# Substitutions in a minibinder against a Neisseriales pyrophosphohydrolase

The binder covered a mostly helical surface of a nucleoside triphosphate pyrophosphohydrolase family protein from Neisseriales. This surface included aromatic and aliphatic side chains, a short loop and a cluster of acidic residues. All structures and binding effects described here were predicted by computation, not measured in a laboratory.

Target sequence: MSDFVAARRDFMRRFDLPAPDAPRFEPVTLALWQTMLTEEWGEFATALADYSTLAEVDKAEARRRRAELAAEGVDLINVVIGLLVSQGLPVDAMFDAIHSANLAKCANGEVVRRADGKIMAAGRQGRRDRRRRSAGRSRARPTLKQGVAIG

Starting binder, 92 residues: MYIEELLEKVEKVLDDIKDMNVEEQRKVLMEIFLEFYKKNSDRLTIDDLAKIQKRLTVLSGGDPKLRNVFDYAVYKIMKLLQRKQIKERYLN

Predicted starting complex, target first:
């Protein structure tokens, strides 16, 4: 996802599309991206409807419909990213924050506790009272009494 | 030079469309841009579109409404070009 954001920033820079460095409400630019988003959603919905009947077509047509859905999906992702970047919103930081919070929910579920001796959610983490600084920092992991990483 | 042909056609219609709303302006400009794309899609590059965008920004003269319509038209052509290239390179 961060690679998508960097690529979209590069595109917007090459095409002189506004991409402020900090949050800034830009209504004219917003209207542009809203228009493109509305149209792209329609194109994606069409590709998705065609995809939903994939079992009814031959292999060549199925390949074409998979490609169309993937292409429209990427186009939709790029328009959403462009809209957010056009308003200076911190897409990368927000993605990371949301992802970390989602992983913390898994660590807080009953299942994980190391999960039980074994069942481990991927991103547990989080608590960080004791840090070691051996290679700069040590944000420790399993040997810790684990809090949940927030953020 | 085919890029200059596009810019001349756009410049010629600016007075005719200046009083139209944004949706009508888009329709007029998209007709011009789609014709340009149909004629040139085999040689048109993303770098050419970026050059076109910069020239259109100058042509907009600081009018944010016109800039918006130009940005829309270039973006739509860029999508068409990318999709053509993806279809030529389909994987799976």
């Amino acid at each position: 996802m961060s690679d998508f954001v960097a690529a979209r920033r590069d595109f917007m820079r090459r095409f002189d599309l506004p991409a402020p460095d900090a949050p800034r409400f830009e209504p004219v630019t917003l209207a542009l991206w809203q228009t493109m988003l509305t149209e792209e959603w329609g194109e994606f919905a069409t590709a998705l409807a065609d995809y939903s009947t994939l079992a009814e077509v031959d292999k060549a047509e199925a390949r074409r419909r998979r490609a169309e859905l993937a292409a429209e999906g990427v186009d939709l992702i790029n328009v959403v990213i462009g809209l957010l970047v056009s308003q200076g919103l911190p897409v990368d930081a927000m993605f990371d924050a949301i992802h970390s919070a989602n992983l913390a929910k898994c660590a807080n579920g009953e299942v994980v506790r190391r999960a039980d001796g074994k069942i481990m959610a991927a991103g547990r983490q989080g608590r960080r009272d004791r840090r070691r600084r051996s290679a700069g920092r040590s944000r420790a992991r399993p040997t810790l009494k684990q809090g949940v990483a927030i953020g | 030079m085919y890029i200059e042909e596009l810019l001349e056609k756009v410049e010629k219609v600016l007075d005719d469309i200046k009083d139209m709303n944004v949706e009508e302006q888009r329709k007029v400009l998209m007709e011009i841009f789609l014709e340009f794309y149909k004629k040139n899609s085999d040689r048109l590059t993303i770098d050419d579109l970026a050059k076109i965008q910069k020239r259109l920004t100058v042509l907009s003269g600081g009018d944010p409404k016109l800039r918006n319509v130009f940005d829309y038209a270039v973006y739509k052509i860029m999508k068409l070009l990318q999709r053509k290239q993806i279809k030529e390179r389909y994987l799976n």

At the start, the binder's third helix lay against target Arg14 and Phe15, while its fourth ran from target Val28 past Met36 to Glu72. Each step altered the working design, meaning the best binder so far, and was compared with it.

## Step 1: Positions 53 and 76

Binder Gln53 to Ala and Lys76 to Gln together strengthened the modelled interaction. Ala53 still rested on target Phe15. Gln76 gave up the lysine's salt bridges to target Glu39 and Glu43, while binder Lys54 and Thr57 gained hydrogen bonds to the target's Arg14 backbone and Asp16, respectively. The third helix may have settled more closely, though neither substitution was tested alone. Both entered the working design.

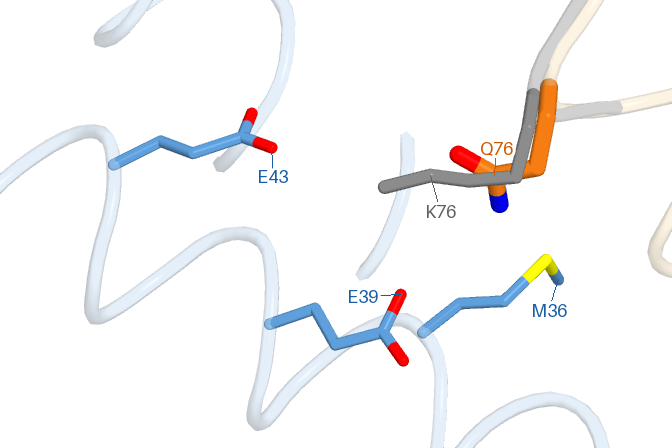
Binder Lys76 to Gln near target Met36, Glu39 and Glu43, with the old side chain gray, the new one orange and target residues blue. Dashes in these pictures mark polar contacts in a single prediction; the discussion ignores those that don't recur across predictions.

## Step 2: Positions 54 and 79

With binder Lys54 to Ala and Lys79 to Val, the design was predicted to bind far worse. Ala54 lost the hydrogen bond to the target's Arg14 backbone, and the short, uncharged valine could not replace the salt bridges to target Glu40 and Glu43. Either loss could have contributed, and both lysines stayed.

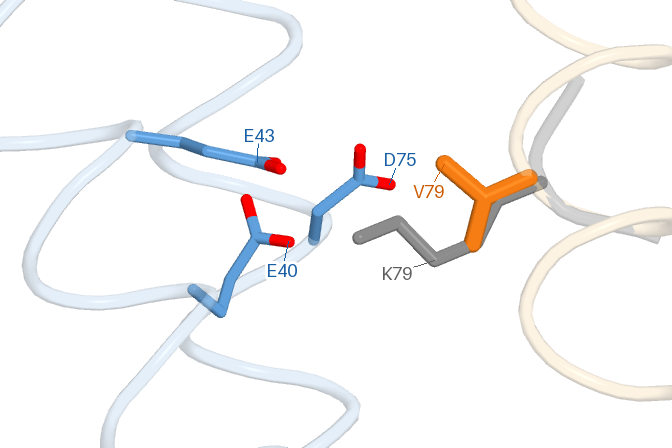
Binder Lys79 to Val near target Glu40, Glu43 and Asp75.

## Step 3: Position 78

Binder Met78 to Phe left predicted binding about the same. Methionine had touched target Phe11 and Phe15, whereas the rigid ring reached only Phe11. Extra aromatic bulk apparently offered no advantage, and Met78 remained.

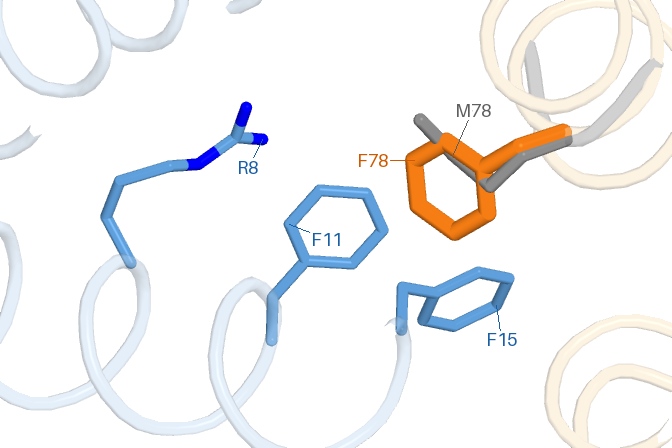
Binder Met78 to Phe near target Arg8, Phe11 and Phe15.

## Step 4: Position 64

Binder Pro64 to Ile made little difference to the modelled interaction. Isoleucine packed against target Val28, which proline had only grazed, but binder Arg67 lost its salt bridge to target Asp16. Gain and loss may have cancelled. The working design kept proline.

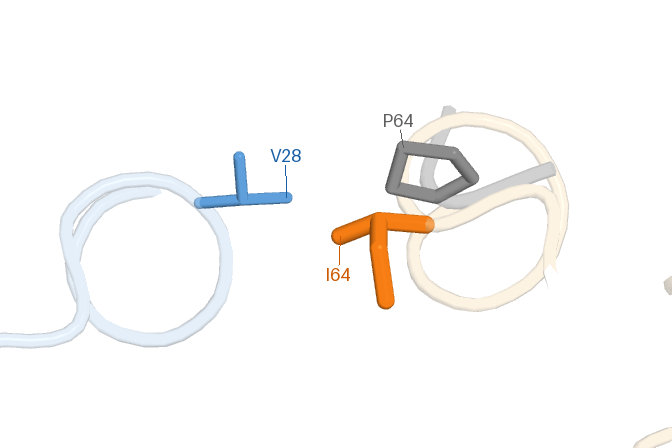
Binder Pro64 to Ile beside target Val28.

## Step 5: Positions 50, 57, 76 and 78

Binder Ala50 to Glu, Thr57 to Trp, Gln76 to Glu and Met78 to Val gave a poorer predicted binder. Glu50 gained a salt bridge to target Arg14, and Val78 maintained the hydrophobic packing. However, Trp57 lost the hydrogen bond to target Asp16, and Glu76 put negative charge near target Glu39 and Glu43. Repulsion and lost hydrogen bonding plausibly outweighed the gain, and the set was discarded.

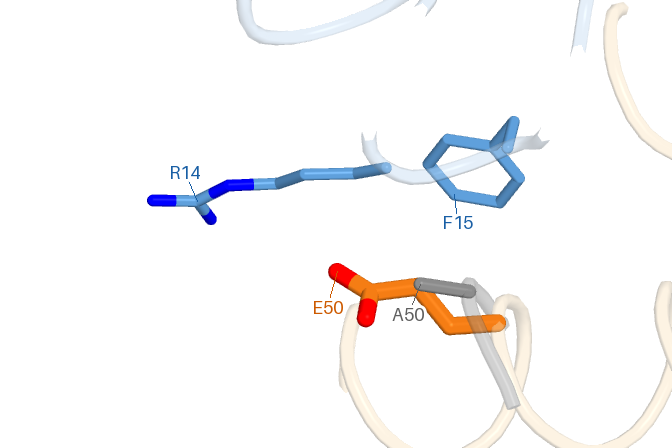
Binder Ala50 to Glu near target Arg14 and Phe15.

## Step 6: Position 68

Changing binder Asn68 to Ser produced a better predicted binder. Asparagine had hydrogen-bonded to the target's Val28 backbone and packed against Val28 and Leu32, both of which serine merely brushed. Elsewhere, binder Thr57 gained packing on target Asp16, and binder Arg67 on target Pro18. The smaller side chain perhaps allowed a closer fit against that loop. Ser68 joined the working design.

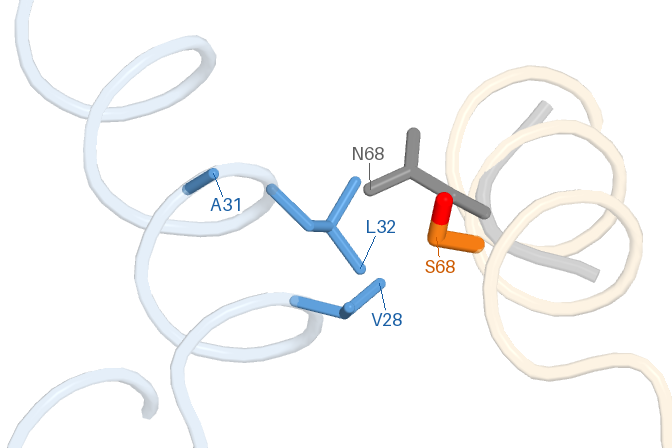
Binder Asn68 to Ser near target Val28, Ala31 and Leu32.

## Step 7: Positions 65 and 75

The modelled interaction grew weaker with binder Lys65 to Gln and Tyr75 to His. Position 65 hardly reached target Val28 in either form. Tyr75 had hydrogen-bonded to target Arg8 and nestled among target Phe11, Trp33, Met36 and Val79, but histidine retained only the Met36 contact. That loss seemed the likelier cause. Neither substitution was adopted here.

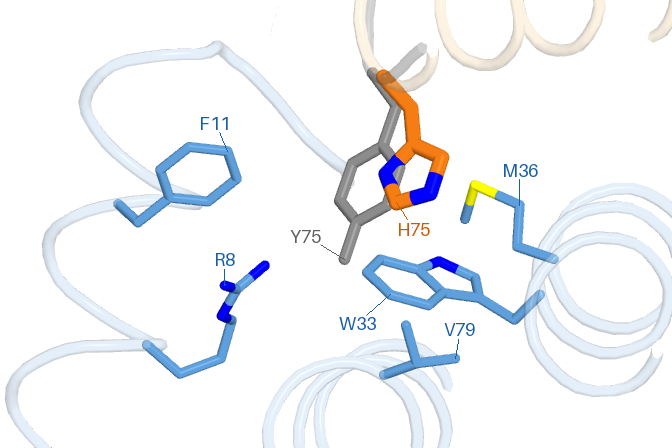
Binder Tyr75 to His among target Arg8, Phe11, Trp33, Met36 and Val79.

## Step 8: Positions 57, 74, 75 and 78

A design carrying binder Thr57 to Ser, Val74 to Gly, Tyr75 to His and Met78 to Val was predicted to bind worse. Ser57 preserved the hydrogen bond to target Asp16 but not the packing. Glycine, which lacks a side chain and tends to destabilize helices, lost contact with target Phe15, and His75 again touched only target Met36. Val78 reached target Phe15 as well as Phe11, evidently too little compensation. The working design was unchanged.

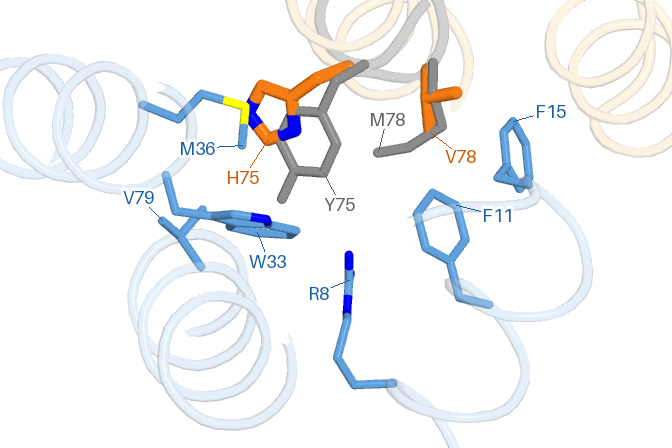
Binder Tyr75 to His and Met78 to Val near target Arg8, Phe11, Phe15, Trp33, Met36 and Val79.

## Step 9: Positions 26, 49, 83 and 86

Binder Arg26 to Gln, Leu49 to Gln, Arg83 to Tyr and Ile86 to Met weakened predicted binding. Gln26 lost the hydrogen bond to target Thr35, Gln49 placed a polar group against target Phe15, and Met86 made only glancing contacts. Tyr83 forfeited the arginine's salt bridges to target Glu68, Glu72 and Asp75, probably a substantial cost on such an acidic surface. None was retained.

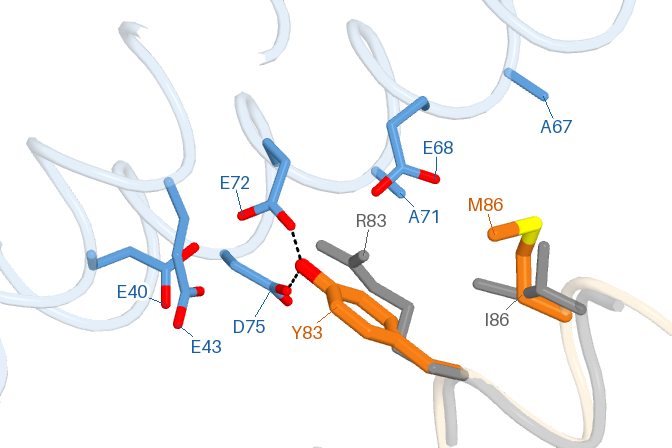
Binder Arg83 to Tyr and Ile86 to Met near target Ala67, Glu68, Ala71, Glu72 and Asp75.

## Step 10: Position 75

On its own, binder Tyr75 to His made the modelled interaction weaker. The hydrogen bond to target Arg8 disappeared, along with packing against target Phe11, Trp33 and Val79. A new hydrogen bond from binder Gln76 to target Glu39 did not make up the difference. Histidine was probably too short and polar to fill this hydrophobic pocket, and tyrosine stayed.

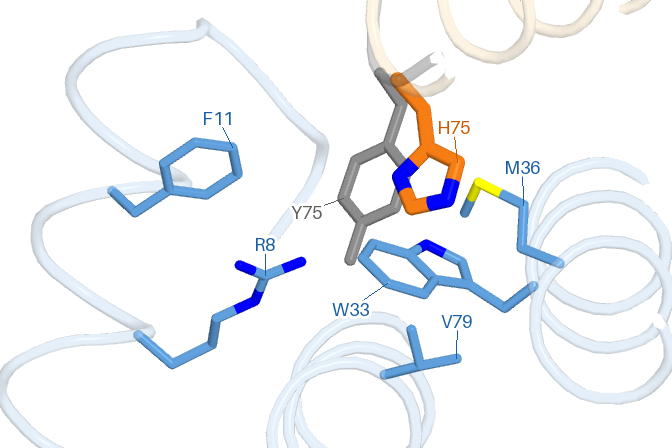
Binder Tyr75 to His among target Arg8, Phe11, Trp33, Met36 and Val79.

## Step 11: Positions 26, 50, 79 and 83

Combining binder Arg26 to Ile, Ala50 to Gln, Lys79 to Met and Arg83 to Tyr gave a far poorer predicted binder. The design could not be placed reliably on the target, so its contacts were unknown. Removing the positive charges at 79 and 83, which had paired with the target's acidic cluster, was a plausible cause. The set was dropped.

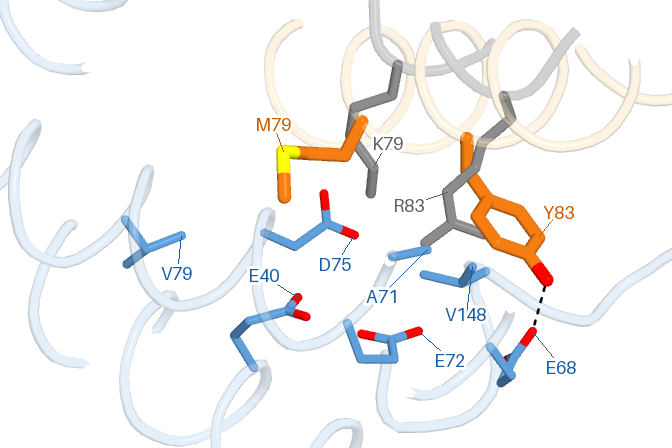
Binder Arg83 to Tyr and Lys79 to Met, shown with target Glu40, Glu68, Ala71, Glu72 and Asp75.

## Step 12: Positions 24 and 75

Predicted binding was worse after binder Glu24 to Asp and Tyr75 to His. Neither acid at position 24 touched the target consistently, while His75 once more held only target Met36. The histidine alone could account for the result, and the working design stood.

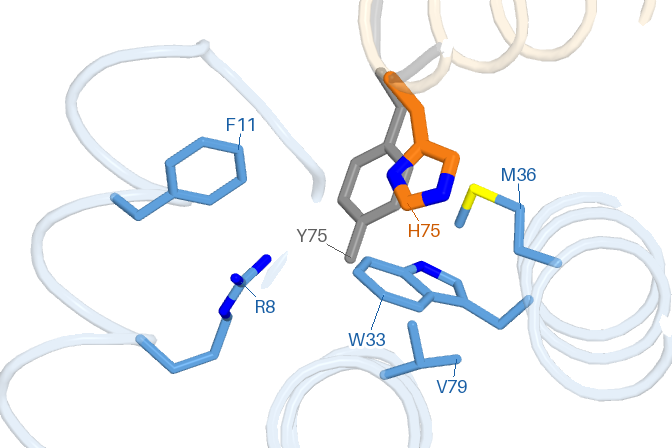
Binder Tyr75 to His among target Arg8, Phe11, Trp33, Met36 and Val79.

## Step 13: Positions 71, 75, 79 and 83

With binder Asp71 to Arg, Tyr75 to Phe, Lys79 to Glu and Arg83 to Lys, the modelled interaction became much weaker. Arg71 gained a hydrogen bond to the target's Asp16 backbone, and Lys83 formed salt bridges to target Glu43 and Glu72. Phe75 kept much of the pocket packing but had no hydroxyl for target Arg8. Glu79 faced target Glu40, Glu43, Glu72 and Asp75 with a like charge, making repulsion the leading suspect. Nothing was carried forward.

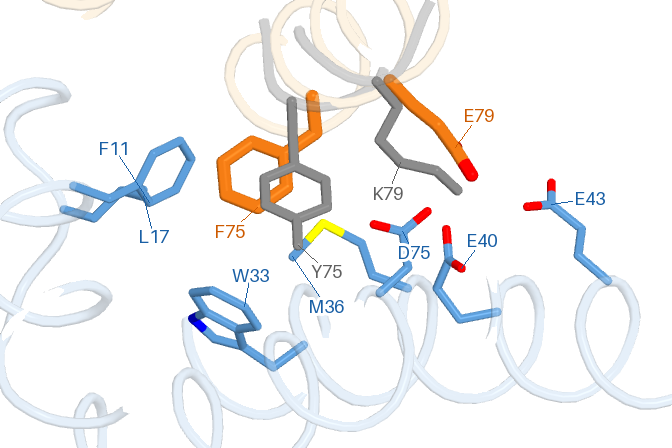
Binder Tyr75 to Phe and Lys79 to Glu near target Phe11, Trp33, Met36, Glu40, Glu43 and Asp75.

## Step 14: Positions 46, 47, 53 and 83

Binder Ile46 to Ala, Asp47 to Glu, Ala53 to Tyr and Arg83 to Gln yielded a design predicted to bind much worse. Its position on the target was too uncertain for contacts to explain the result. The substitutions may have disturbed the fit around target Arg14 and Phe15 while also removing a partner for the acidic cluster. All were set aside.

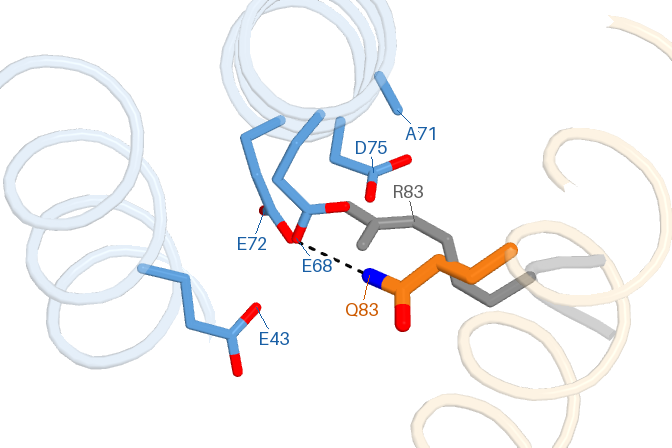
Binder Arg83 to Gln, shown with target Glu43, Glu68, Ala71, Glu72 and Asp75.

## Step 15: Positions 75 and 82

Pairing binder Tyr75 to His with Gln82 to Ser resulted in a poorer predicted binder. Position 82 had no lasting target contact before or after, which pointed again to the underfilled pocket around His75. The pair was not kept.

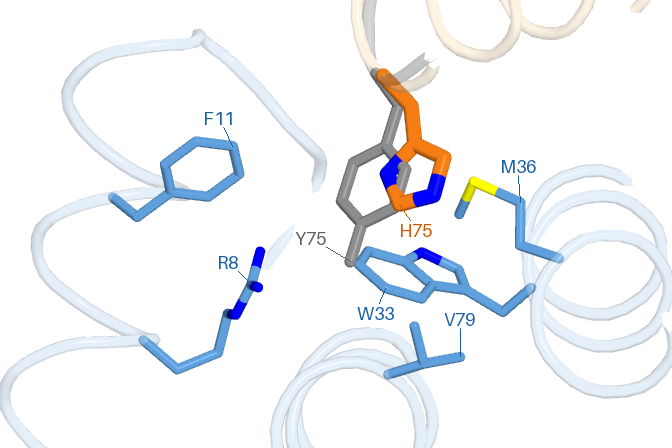
Binder Tyr75 to His among target Arg8, Phe11, Trp33, Met36 and Val79.

## Step 16: Positions 65, 67, 78 and 87

With binder Lys65 to Gln, Arg67 to Lys, Met78 to Val and Lys87 to Tyr, the design was predicted to bind better. Gln65 remained peripheral. Lys67 kept the hydrogen bond to the target's Asp16 backbone but lost the salt bridge and the packing on target Pro18. Val78 touched target Phe15 as well as Phe11, and Tyr87 hydrogen-bonded to target Glu68, where lysine had made no stable contact. These gains may have helped, but none was isolated, and Gln65 and Val78 had also appeared in weaker predicted binders. The whole set entered the working design.

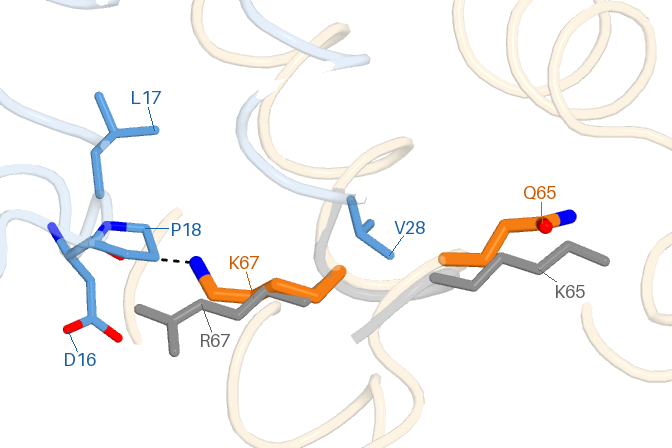
Binder Arg67 to Lys and Lys65 to Gln near target Asp16, Leu17, Pro18 and Val28.

## What the target wanted from a binder

The best design overall combined the substitutions from steps 1, 6 and 16. It was predicted to bind far better than the start, with a confidently modelled interface.

Final binder: MYIEELLEKVEKVLDDIKDMNVEEQRKVLMEIFLEFYKKNSDRLTIDDLAKIAKRLTVLSGGDPQLKSVFDYAVYQIVKLLQRKQIYERYLN

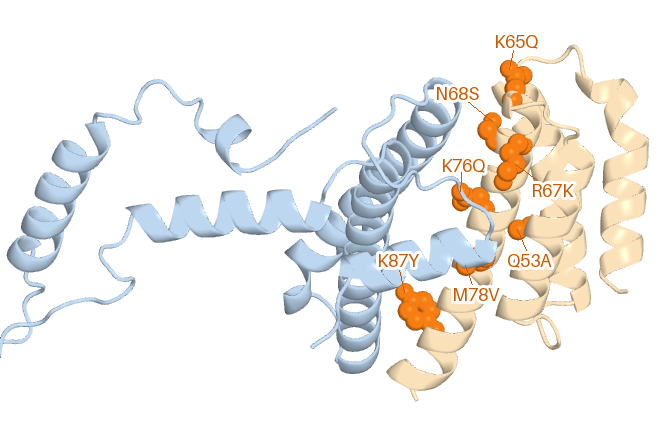
The whole final complex, with the target pale blue, the binder pale orange and side chains that differ from the start as orange spheres.

The predictions favored tyrosine at binder position 75, where its ring filled a hydrophobic pocket and its hydroxyl reached target Arg8. They also favored positive side chains, Lys79 and Arg83, facing the target's acidic cluster, although these were only ever replaced alongside other residues.

Small or aliphatic binder residues at 46, 49, 50, 53, 74 and 78 surrounded target Phe15. Binder Asp47, Lys54, Thr57 and Lys67 supplied polar partners for target Arg14 and Asp16, while binder Arg26, Tyr72 and Tyr87 hydrogen-bonded to target Thr35, Glu39 and Glu68, respectively. At binder position 68, the predictions preferred serine to asparagine despite its sparser contacts.

The clearest substitution to avoid was histidine at binder position 75. The predictions also disfavored combinations that put acids at binder positions 76 or 79, or removed positive charge from 79 or 83.